Researcher: The target is a bacterial reactive intermediate/imine deaminase: MSKQVIFSDKVATPQVPLSRAVKVGNLIFVSGSTPYDVNHRVAKGDFRAQMVQSMESLKAILEVAGSSLDKVVKVNVILTDISNFQTMNEIYRTYFKEGNYPARTTIEAKLAGKDFLLEIECVAEA

The starting antibody Fv, numbered sequentially along each chain, is: VH: EVQLVESGGGLVQPGGSLRLSCAASGFTFSDYTMSWVRQAPGKGLEWVASIVVGYGKPDYADSVKGRFTISADTSKNTAYLQMNSLRAEDTAVYYCARHNEKIIFFDLWGQGTLVTVSS VL: DIQMTQSPSSLSASVGDRVTITCRASQDIIKFLAWYQQKPGKAPKLLIYSADKLQSGVPSRFSGSGSGTDFTLTISSLQPEDFATYYCQQGLSKLTTFGQGTKVEIK

Modelled complex:
Amino acid sequence: MSKQVIFSDKVATPQVPLSRAVKVGNLIFVSGSTPYDVNHRVAKGDFRAQMVQSMESLKAILEVAGSSLDKVVKVNVILTDISNFQTMNEIYRTYFKEGNYPARTTIEAKLAGKDFLLEIECVAEA
Amino acid sequence: EVQLVESGGGLVQPGGSLRLSCAASGFTFSDYTMSWVRQAPGKGLEWVASIVVGYGKPDYADSVKGRFTISADTSKNTAYLQMNSLRAEDTAVYYCARHNEKIIFFDLWGQGTLVTVSS
Amino acid sequence: DIQMTQSPSSLSASVGDRVTITCRASQDIIKFLAWYQQKPGKAPKLLIYSADKLQSGVPSRFSGSGSGTDFTLTISSLQPEDFATYYCQQGLSKLTTFGQGTKVEIK
Repeated sequence: MSKQVIFSDKVATPQVPLSRAVKVGNLIFVSGSTPYDVNHRVAKGDFRAQMVQSMESLKAILEVAGSSLDKVVKVNVILTDISNFQTMNEIYRTYFKEGNYPARTTIEAKLAGKDFLLEIECVAEA
Repeated sequence: EVQLVESGGGLVQPGGSLRLSCAASGFTFSDYTMSWVRQAPGKGLEWVASIVVGYGKPDYADSVKGRFTISADTSKNTAYLQMNSLRAEDTAVYYCARHNEKIIFFDLWGQGTLVTVSS
Repeated sequence: DIQMTQSPSSLSASVGDRVTITCRASQDIIKFLAWYQQKPGKAPKLLIYSADKLQSGVPSRFSGSGSGTDFTLTISSLQPEDFATYYCQQGLSKLTTFGQGTKVEIK
């Protein structure tokens, strides 16, 4: 099986050497969704708005790939400040069905963009 | 049995201070975000402040930042709003409210406590 | 700040009428919108969350619709206990904001 790079104009175009998503066999690997909108704007200092933007970007790239959030099997969440964990969960659960959450890891770490409060990546079935 | 009860409202002169209390019961207080929402007489609802109880992380509306302090005491299951440098425009009924853990909106409100700032 | 504008600011209706109230956001809030009912001297009560989901214990005559910037609360057959003020609220930003309210009165 060869890899297929997934493109979409519904998410911010990468400005660094990465693909937004790559499909191999029946799996889709999605790069960390930053809080950028399609115009590379960030809601500075607003974790809720950034979390929503990152989840919407994740959703959009999965849909272009022929998948959906319902098919996500693993999520990694990176927070710059762990005190946002509860707010992250509140927003996160609105995107998934209770009883069908993907596997997840959450860590606190610095991110590559100075204004980013989070980044989120996933693996989904095709 | 799940409830919020506010207290501490009253009449105060401009420049004065009040402390409001919001006693919570019937749920695990430390798992929630607690908020204060106010309503001036004959006016709509205005969010004032929130605190993520488990982390002690507050947020404030611009209109009250630097004058009001929200806090929580998990040993008493109580949120507080310390209001300093009160102004006439702070006159309102102050409600405390809880974020529902599965949604991001207020499913539980107290009955409100009236704050009147008048000379 | 995300501004929430309700229409109309008041309306008069009779028991049994179908009532619609609209709420417009100054920017895209997706479906992060709630509707509240408030009766005089009482705290607000949550009716609808996530734009179209009915809160537990709320009668099925209430429904919500919309996404993005334009949202509607509908009462399919107005009852005497529905005369109240209704507020929308956006939950997208940490700076949550409410609409100015819509008063529903007896005709």

Modeller: All structures and binding effects here are predictions from computed interfaces, not measurements.

Researcher: What happens with heavy-chain Tyr32Ser + Val52Gln and light-chain Ser93Tyr?

Modeller: The variant scores below the starting design, which remains the incumbent. Heavy-chain Gln52 adds a hydrogen bond to target Thr87, while Ser32 only grazes target Gln86, as tyrosine did. Light-chain Tyr93 rests against target Ala49 but gives up serine's hydrogen bond to target Asp46, a loss that may outweigh the gain.

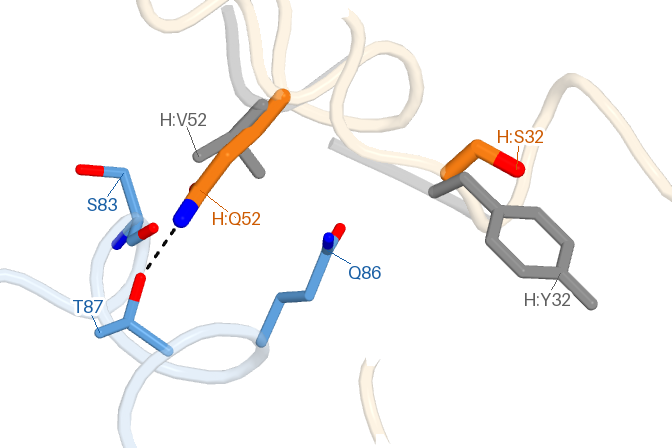
Heavy-chain Val52Gln + Tyr32Ser near target Gln86 and Thr87, with old side chains gray, new ones orange and target residues blue. Each close-up shows one of several predicted models, with close polar atoms joined by dashes; the text counts only contacts that most of the models share.

Researcher: And heavy-chain Tyr32Gln + Val52Leu + Lys102Thr?

Modeller: The modelled interface deteriorates sharply, and no reliable pose emerges. In the incumbent, heavy-chain Val52 lies against target Gln86, and Lys102 in CDR-H3 forms a salt bridge with target Glu98. Threonine cannot supply that charge, though the bulkier leucine could also be responsible.

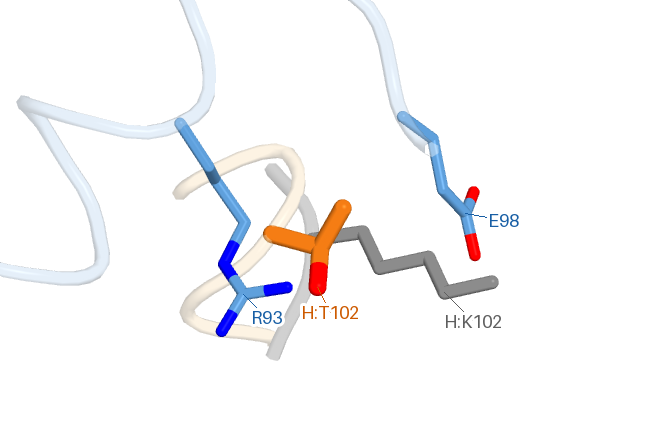
Heavy-chain Lys102Thr laid onto the earlier pose, near target Arg93 and Glu98.

Researcher: How about heavy-chain Ile104Pro with light-chain Phe32Trp + Lys94Asp?

Modeller: The calculation favors this variant, so it becomes the incumbent. Light-chain Lys94 in CDR-L3 hydrogen-bonded to the backbone of target Gly45. Asp94 instead bonds to the backbone of target Phe47 and Arg48, plausibly because a short carboxylate suits backbone NH groups, despite the like charge of target Asp46 nearby. The larger light-chain Trp32 keeps target Val52 and trades Tyr95 for Ile91 and Thr94.

Heavy-chain Pro104 retains the contact with target Glu90. Heavy-chain Glu101 gains a hydrogen bond to target Asn89, while Lys102 loses its salt bridge. No single substitution can take the credit.

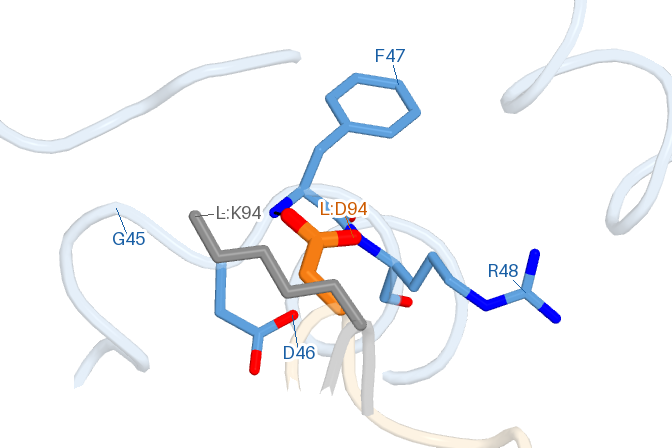
Light-chain Lys94Asp beside target Gly45, Asp46, Phe47 and Arg48.

Researcher: What of heavy-chain Tyr32His + Tyr55Lys + Glu101Asn?

Modeller: It scores far below the incumbent and cannot be placed with confidence. Heavy-chain Tyr55 in CDR-H2 covers target Ile82, Ser83 and Phe85, and Glu101 forms a salt bridge with target Arg93. Losing both the ring and the charge probably undermines the heavy chain's hold.

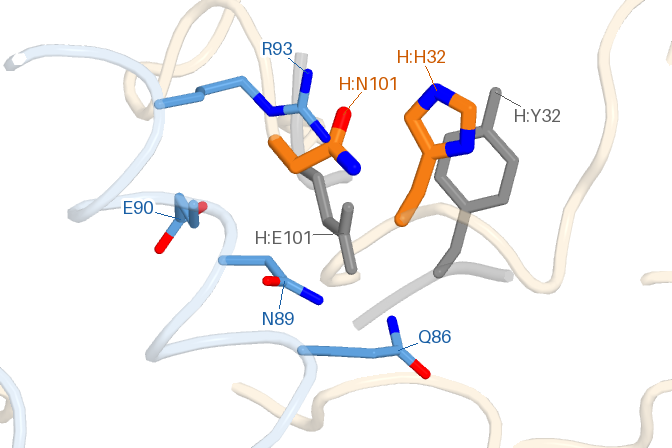
Heavy-chain Glu101Asn + Tyr32His with target Gln86, Asn89, Glu90 and Arg93.

Researcher: Suppose heavy-chain Tyr32His comes with light-chain Leu92Gln + Leu95Ile.

Modeller: That is much less likely to bind, by the model, and its pose is uncertain. Heavy-chain Tyr32 and light-chain Leu95 make only marginal contact. Light-chain Leu92, however, leans on target Val52 and shares a backbone hydrogen bond with target Ala49. Polar glutamine may suit that nonpolar patch poorly.

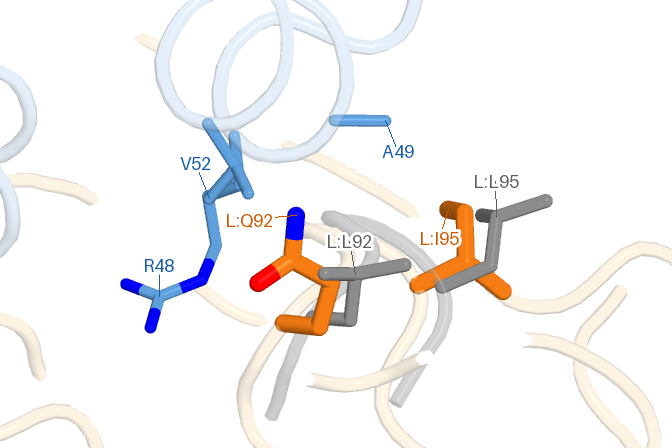
Light-chain Leu92Gln + Leu95Ile laid onto the earlier pose, near target Arg48, Ala49 and Val52.

Researcher: And heavy-chain Tyr32Gln + Asn100Asp with light-chain Leu92Tyr?

Modeller: It scores about level with the incumbent, which stays. Light-chain Tyr92 preserves the backbone bond and lies over target Ala49 and Val52, so a ring seems tolerated. Heavy-chain Gln32 still just brushes target Gln86. Heavy-chain Asp100 loses a faint contact with target Glu90, perhaps through repulsion, and Pro104 loses its contact there too.

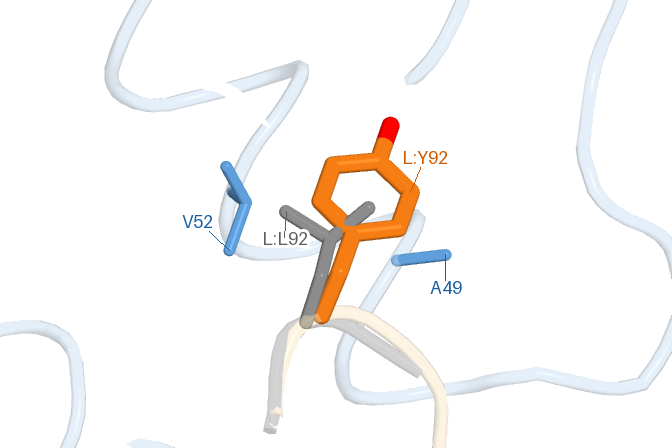
Light-chain Leu92Tyr beside target Ala49 and Val52.

Researcher: What about heavy-chain Lys102Trp with light-chain Ile30Phe + Trp32Ser?

Modeller: It is far inferior by the score, with no dependable pose. In CDR-L1, light-chain Ile30 meets target Glu56, and Trp32 spans target Val52, Ile91 and Thr94. Serine is too small to cover that surface, a likely cost, although the two new rings might also crowd the interface.

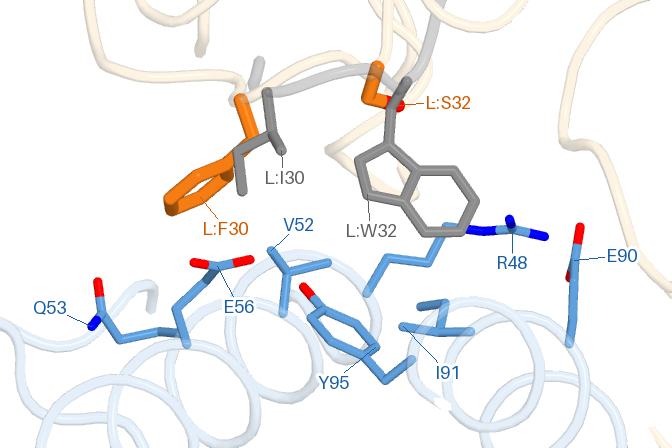
Light-chain Ile30Phe + Trp32Ser with target residues including Val52, Glu56 and Ile91.

Researcher: How does heavy-chain Tyr55Val fare with light-chain Gly91Ser + Asp94Leu?

Modeller: The calculation strongly disfavors it and settles on no trustworthy arrangement. Light-chain Gly91 bonds to target Arg48 through its backbone, which serine could in principle still do. But light-chain Leu94 has no side-chain acceptor for the target backbone, and heavy-chain Val55 lacks the ring that reached target Phe85.

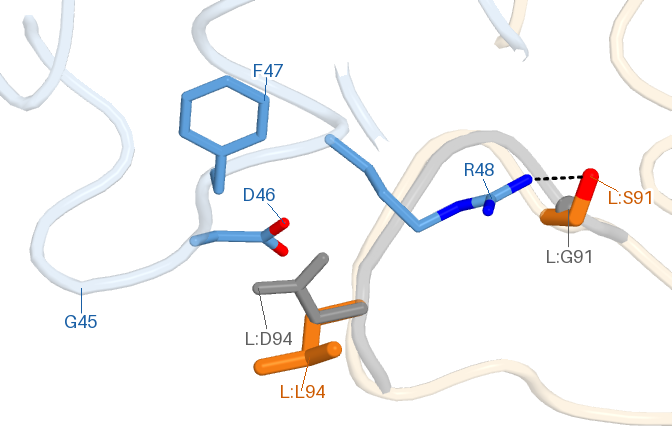
Light-chain Asp94Leu + Gly91Ser near target Asp46, Phe47 and Arg48.

Researcher: And heavy-chain Tyr55Leu with light-chain Ile30Arg + Leu92Val?

Modeller: The modelled interface deteriorates badly, leaving the pose unresolved. Heavy-chain Leu55 is hydrophobic but may not replace a flat ring, and light-chain Val92 may be too short for target Val52. Light-chain Arg30 could complement target Glu56, but its own effect is unknown.

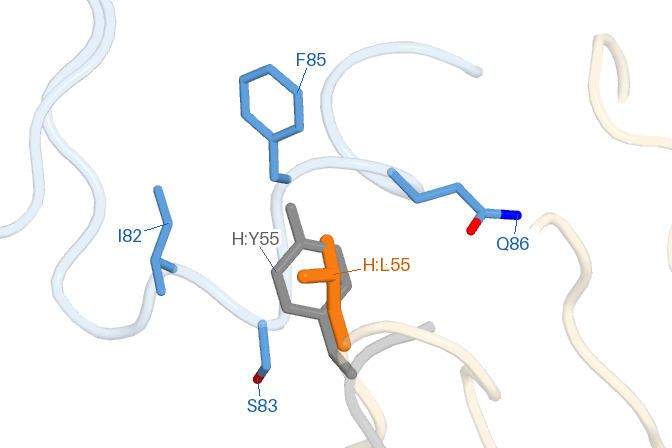
Heavy-chain Tyr55Leu near target Ile82, Ser83, Phe85 and Gln86.

Researcher: What comes of heavy-chain Tyr55Arg + Asn100Ile with light-chain Asp94Glu?

Modeller: It falls far below the incumbent in score, without a credible pose. Heavy-chain Asn100 hardly reaches target Glu90, so the other positions are likelier causes. Heavy-chain Tyr55 again loses its ring, and light-chain Glu94 keeps the charge but may overshoot the target backbone that aspartate bonds to.

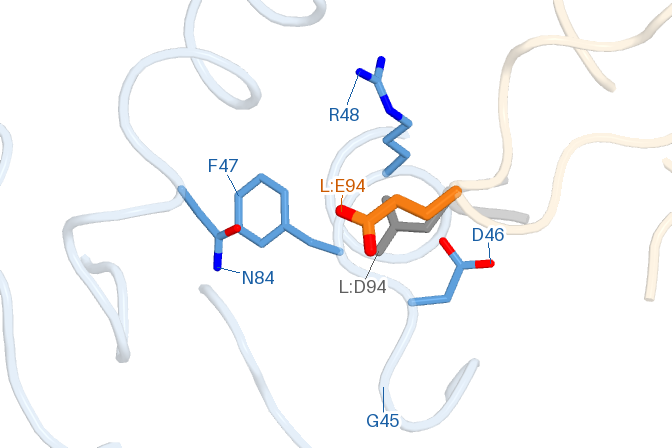
Light-chain Asp94Glu near target Asp46, Phe47 and Arg48.

Researcher: Consider heavy-chain Lys57Asn with light-chain Ser93His + Asp94Met.

Modeller: By the model, binding is much less likely, and the placement is unreliable. Heavy-chain Lys57 lies along target Ser83 and Asn84, where asparagine has less reach. The light-chain substitutions remove both the hydroxyl bonded to target Asp46 and the carboxylate bonded to the neighboring backbone, which could unseat CDR-L3.

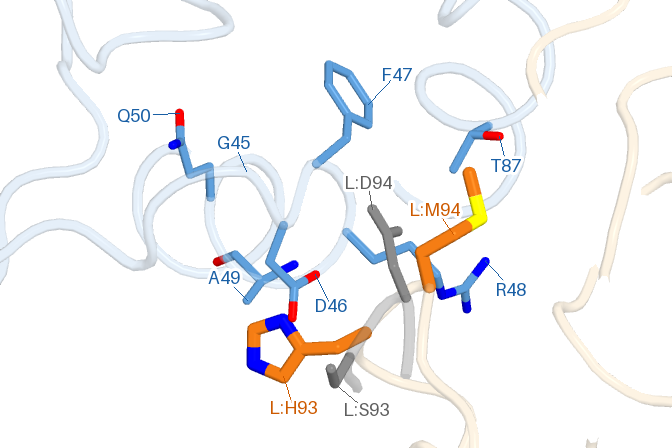
Light-chain Asp94Met + Ser93His laid onto the earlier pose, near target Asp46, Phe47, Arg48 and Ala49.

Researcher: And heavy-chain Ser30Arg + Pro104Asp with light-chain Asp94Glu?

Modeller: This is heavily disfavored by the calculation, with no convincing pose. Heavy-chain Ser30 only skims target Gln86, but replacing Pro104 puts an acid where the incumbent touches target Glu90, inviting repulsion. Light-chain Glu94 again accompanies a large drop, though it never appears alone.

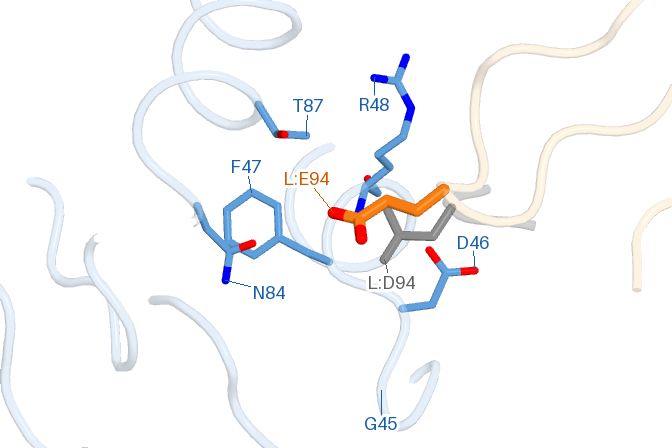
Light-chain Asp94Glu laid onto the earlier pose, near target Asp46, Phe47 and Arg48.

Researcher: What about heavy-chain Tyr32Lys + Lys57Leu + Glu101Leu?

Modeller: The variant is greatly inferior by the score, and its position on the target is unclear. Heavy-chain Leu101 can reproduce neither glutamate's salt bridge to target Arg93 nor its side-chain hydrogen bonding. Heavy-chain Leu57 also brings a nonpolar group to polar target Ser83 and Asn84. Either could contribute.

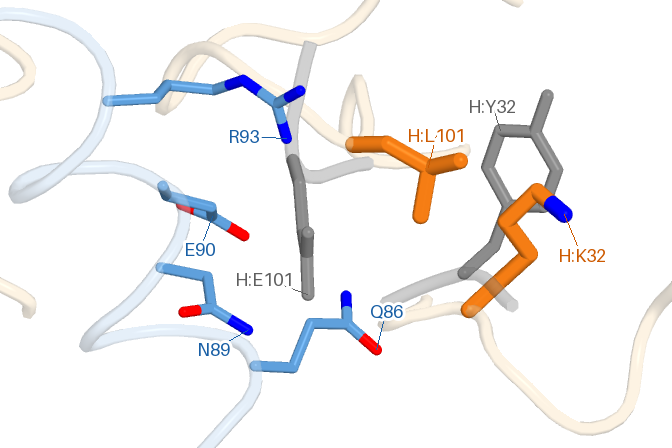
Heavy-chain Glu101Leu + Tyr32Lys laid onto the earlier pose, near target Gln86, Asn89, Glu90 and Arg93.

Researcher: How about heavy-chain Val52Thr with light-chain Ile30Lys + Gly91His?

Modeller: The modelled interface improves, making this the incumbent. Light-chain Lys30 reaches target Val52 as well as Glu56, whose charge may suit it, although no salt bridge appears. Light-chain His91 keeps the backbone bond to target Arg48 and adds a side chain against it. Heavy-chain Thr52 touches the target only lightly, while Tyr55 exchanges target Ile82 for Gln86. The added light-chain contacts may explain the gain.

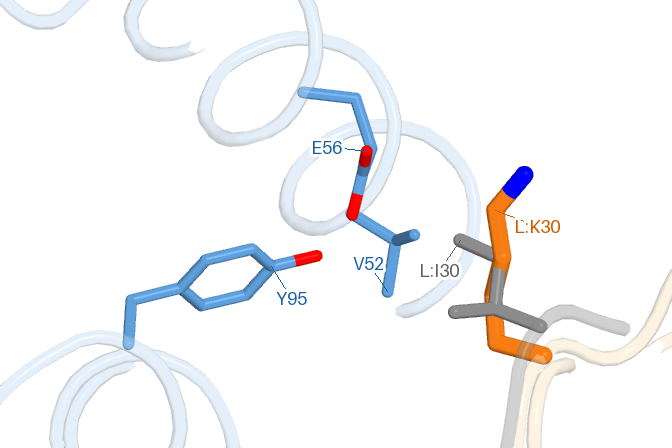
Light-chain Ile30Lys with target Val52, Glu56 and Tyr95.

Researcher: And heavy-chain Tyr32Ser + Gly54Arg + Pro58Lys?

Modeller: It scores above the incumbent and replaces it. The contacts explain little: heavy-chain Ser32 still grazes target Gln86, and positions 54 and 58 make no lasting contact before or after. Heavy-chain Lys57 newly reaches target Thr87, so CDR-H2 may have adjusted.

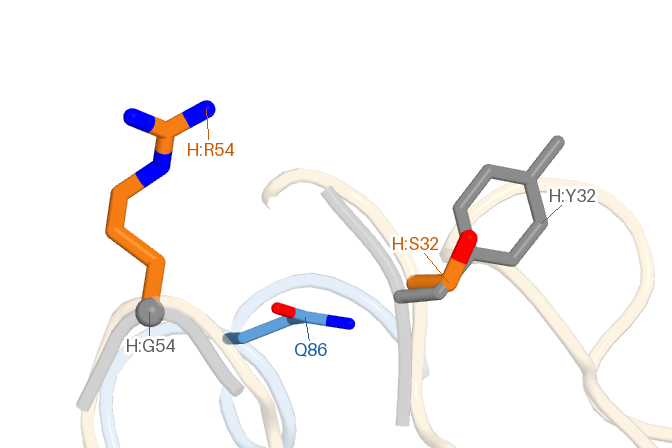
Heavy-chain Tyr32Ser + Gly54Arg with target Gln86.

Researcher: Which design is best overall?

Modeller: That one, which scores far above the start and has a confidently predicted interface. It carries heavy-chain Tyr32Ser + Val52Thr + Gly54Arg + Pro58Lys + Ile104Pro and light-chain Ile30Lys + Phe32Trp + Gly91His + Lys94Asp.

Its sequence is: VH: EVQLVESGGGLVQPGGSLRLSCAASGFTFSDSTMSWVRQAPGKGLEWVASITVRYGKKDYADSVKGRFTISADTSKNTAYLQMNSLRAEDTAVYYCARHNEKIPFFDLWGQGTLVTVSS VL: DIQMTQSPSSLSASVGDRVTITCRASQDIKKWLAWYQQKPGKAPKLLIYSADKLQSGVPSRFSGSGSGTDFTLTISSLQPEDFATYYCQQHLSDLTTFGQGTKVEIK

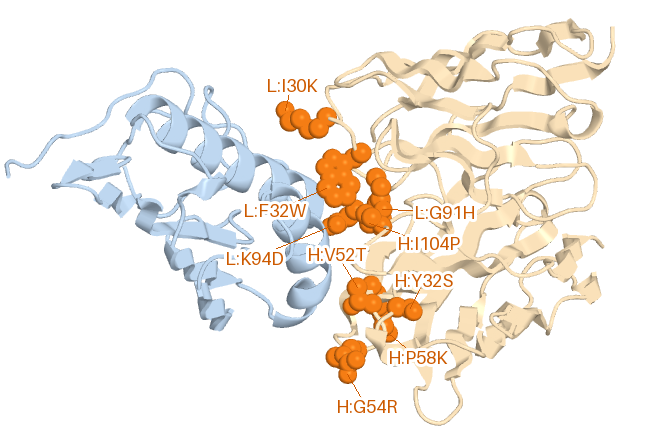
The final complex, with the target pale blue, the binder pale orange and side chains that differ from the start as orange spheres.

Researcher: What does this target want from a binder?

Modeller: Substitutions come in groups, so individual preferences are inferred. On the light chain, the predictions favor a short acid at 94 for the backbone of target Phe47 and Arg48, serine at 93 for target Asp46, and histidine at 91 against target Arg48. Leucine or tyrosine at 92 covers target Ala49 and Val52, tryptophan at 32 meets target Ile91 and Thr94, and lysine at 30 suits target Glu56.

On the heavy chain, they favor an aromatic at 55 against target Phe85, lysine at 57 along target Asn84, and glutamate at 101 for target Asn89 and Arg93. Asp31 and Thr33 hydrogen-bond to target Gln86, and His99 to target Glu90.

The predictions argue against lengthening light-chain Asp94 or making it nonpolar, shrinking light-chain Trp32, removing the ring of heavy-chain Tyr55, neutralizing heavy-chain Glu101, or putting an acid at heavy-chain 104.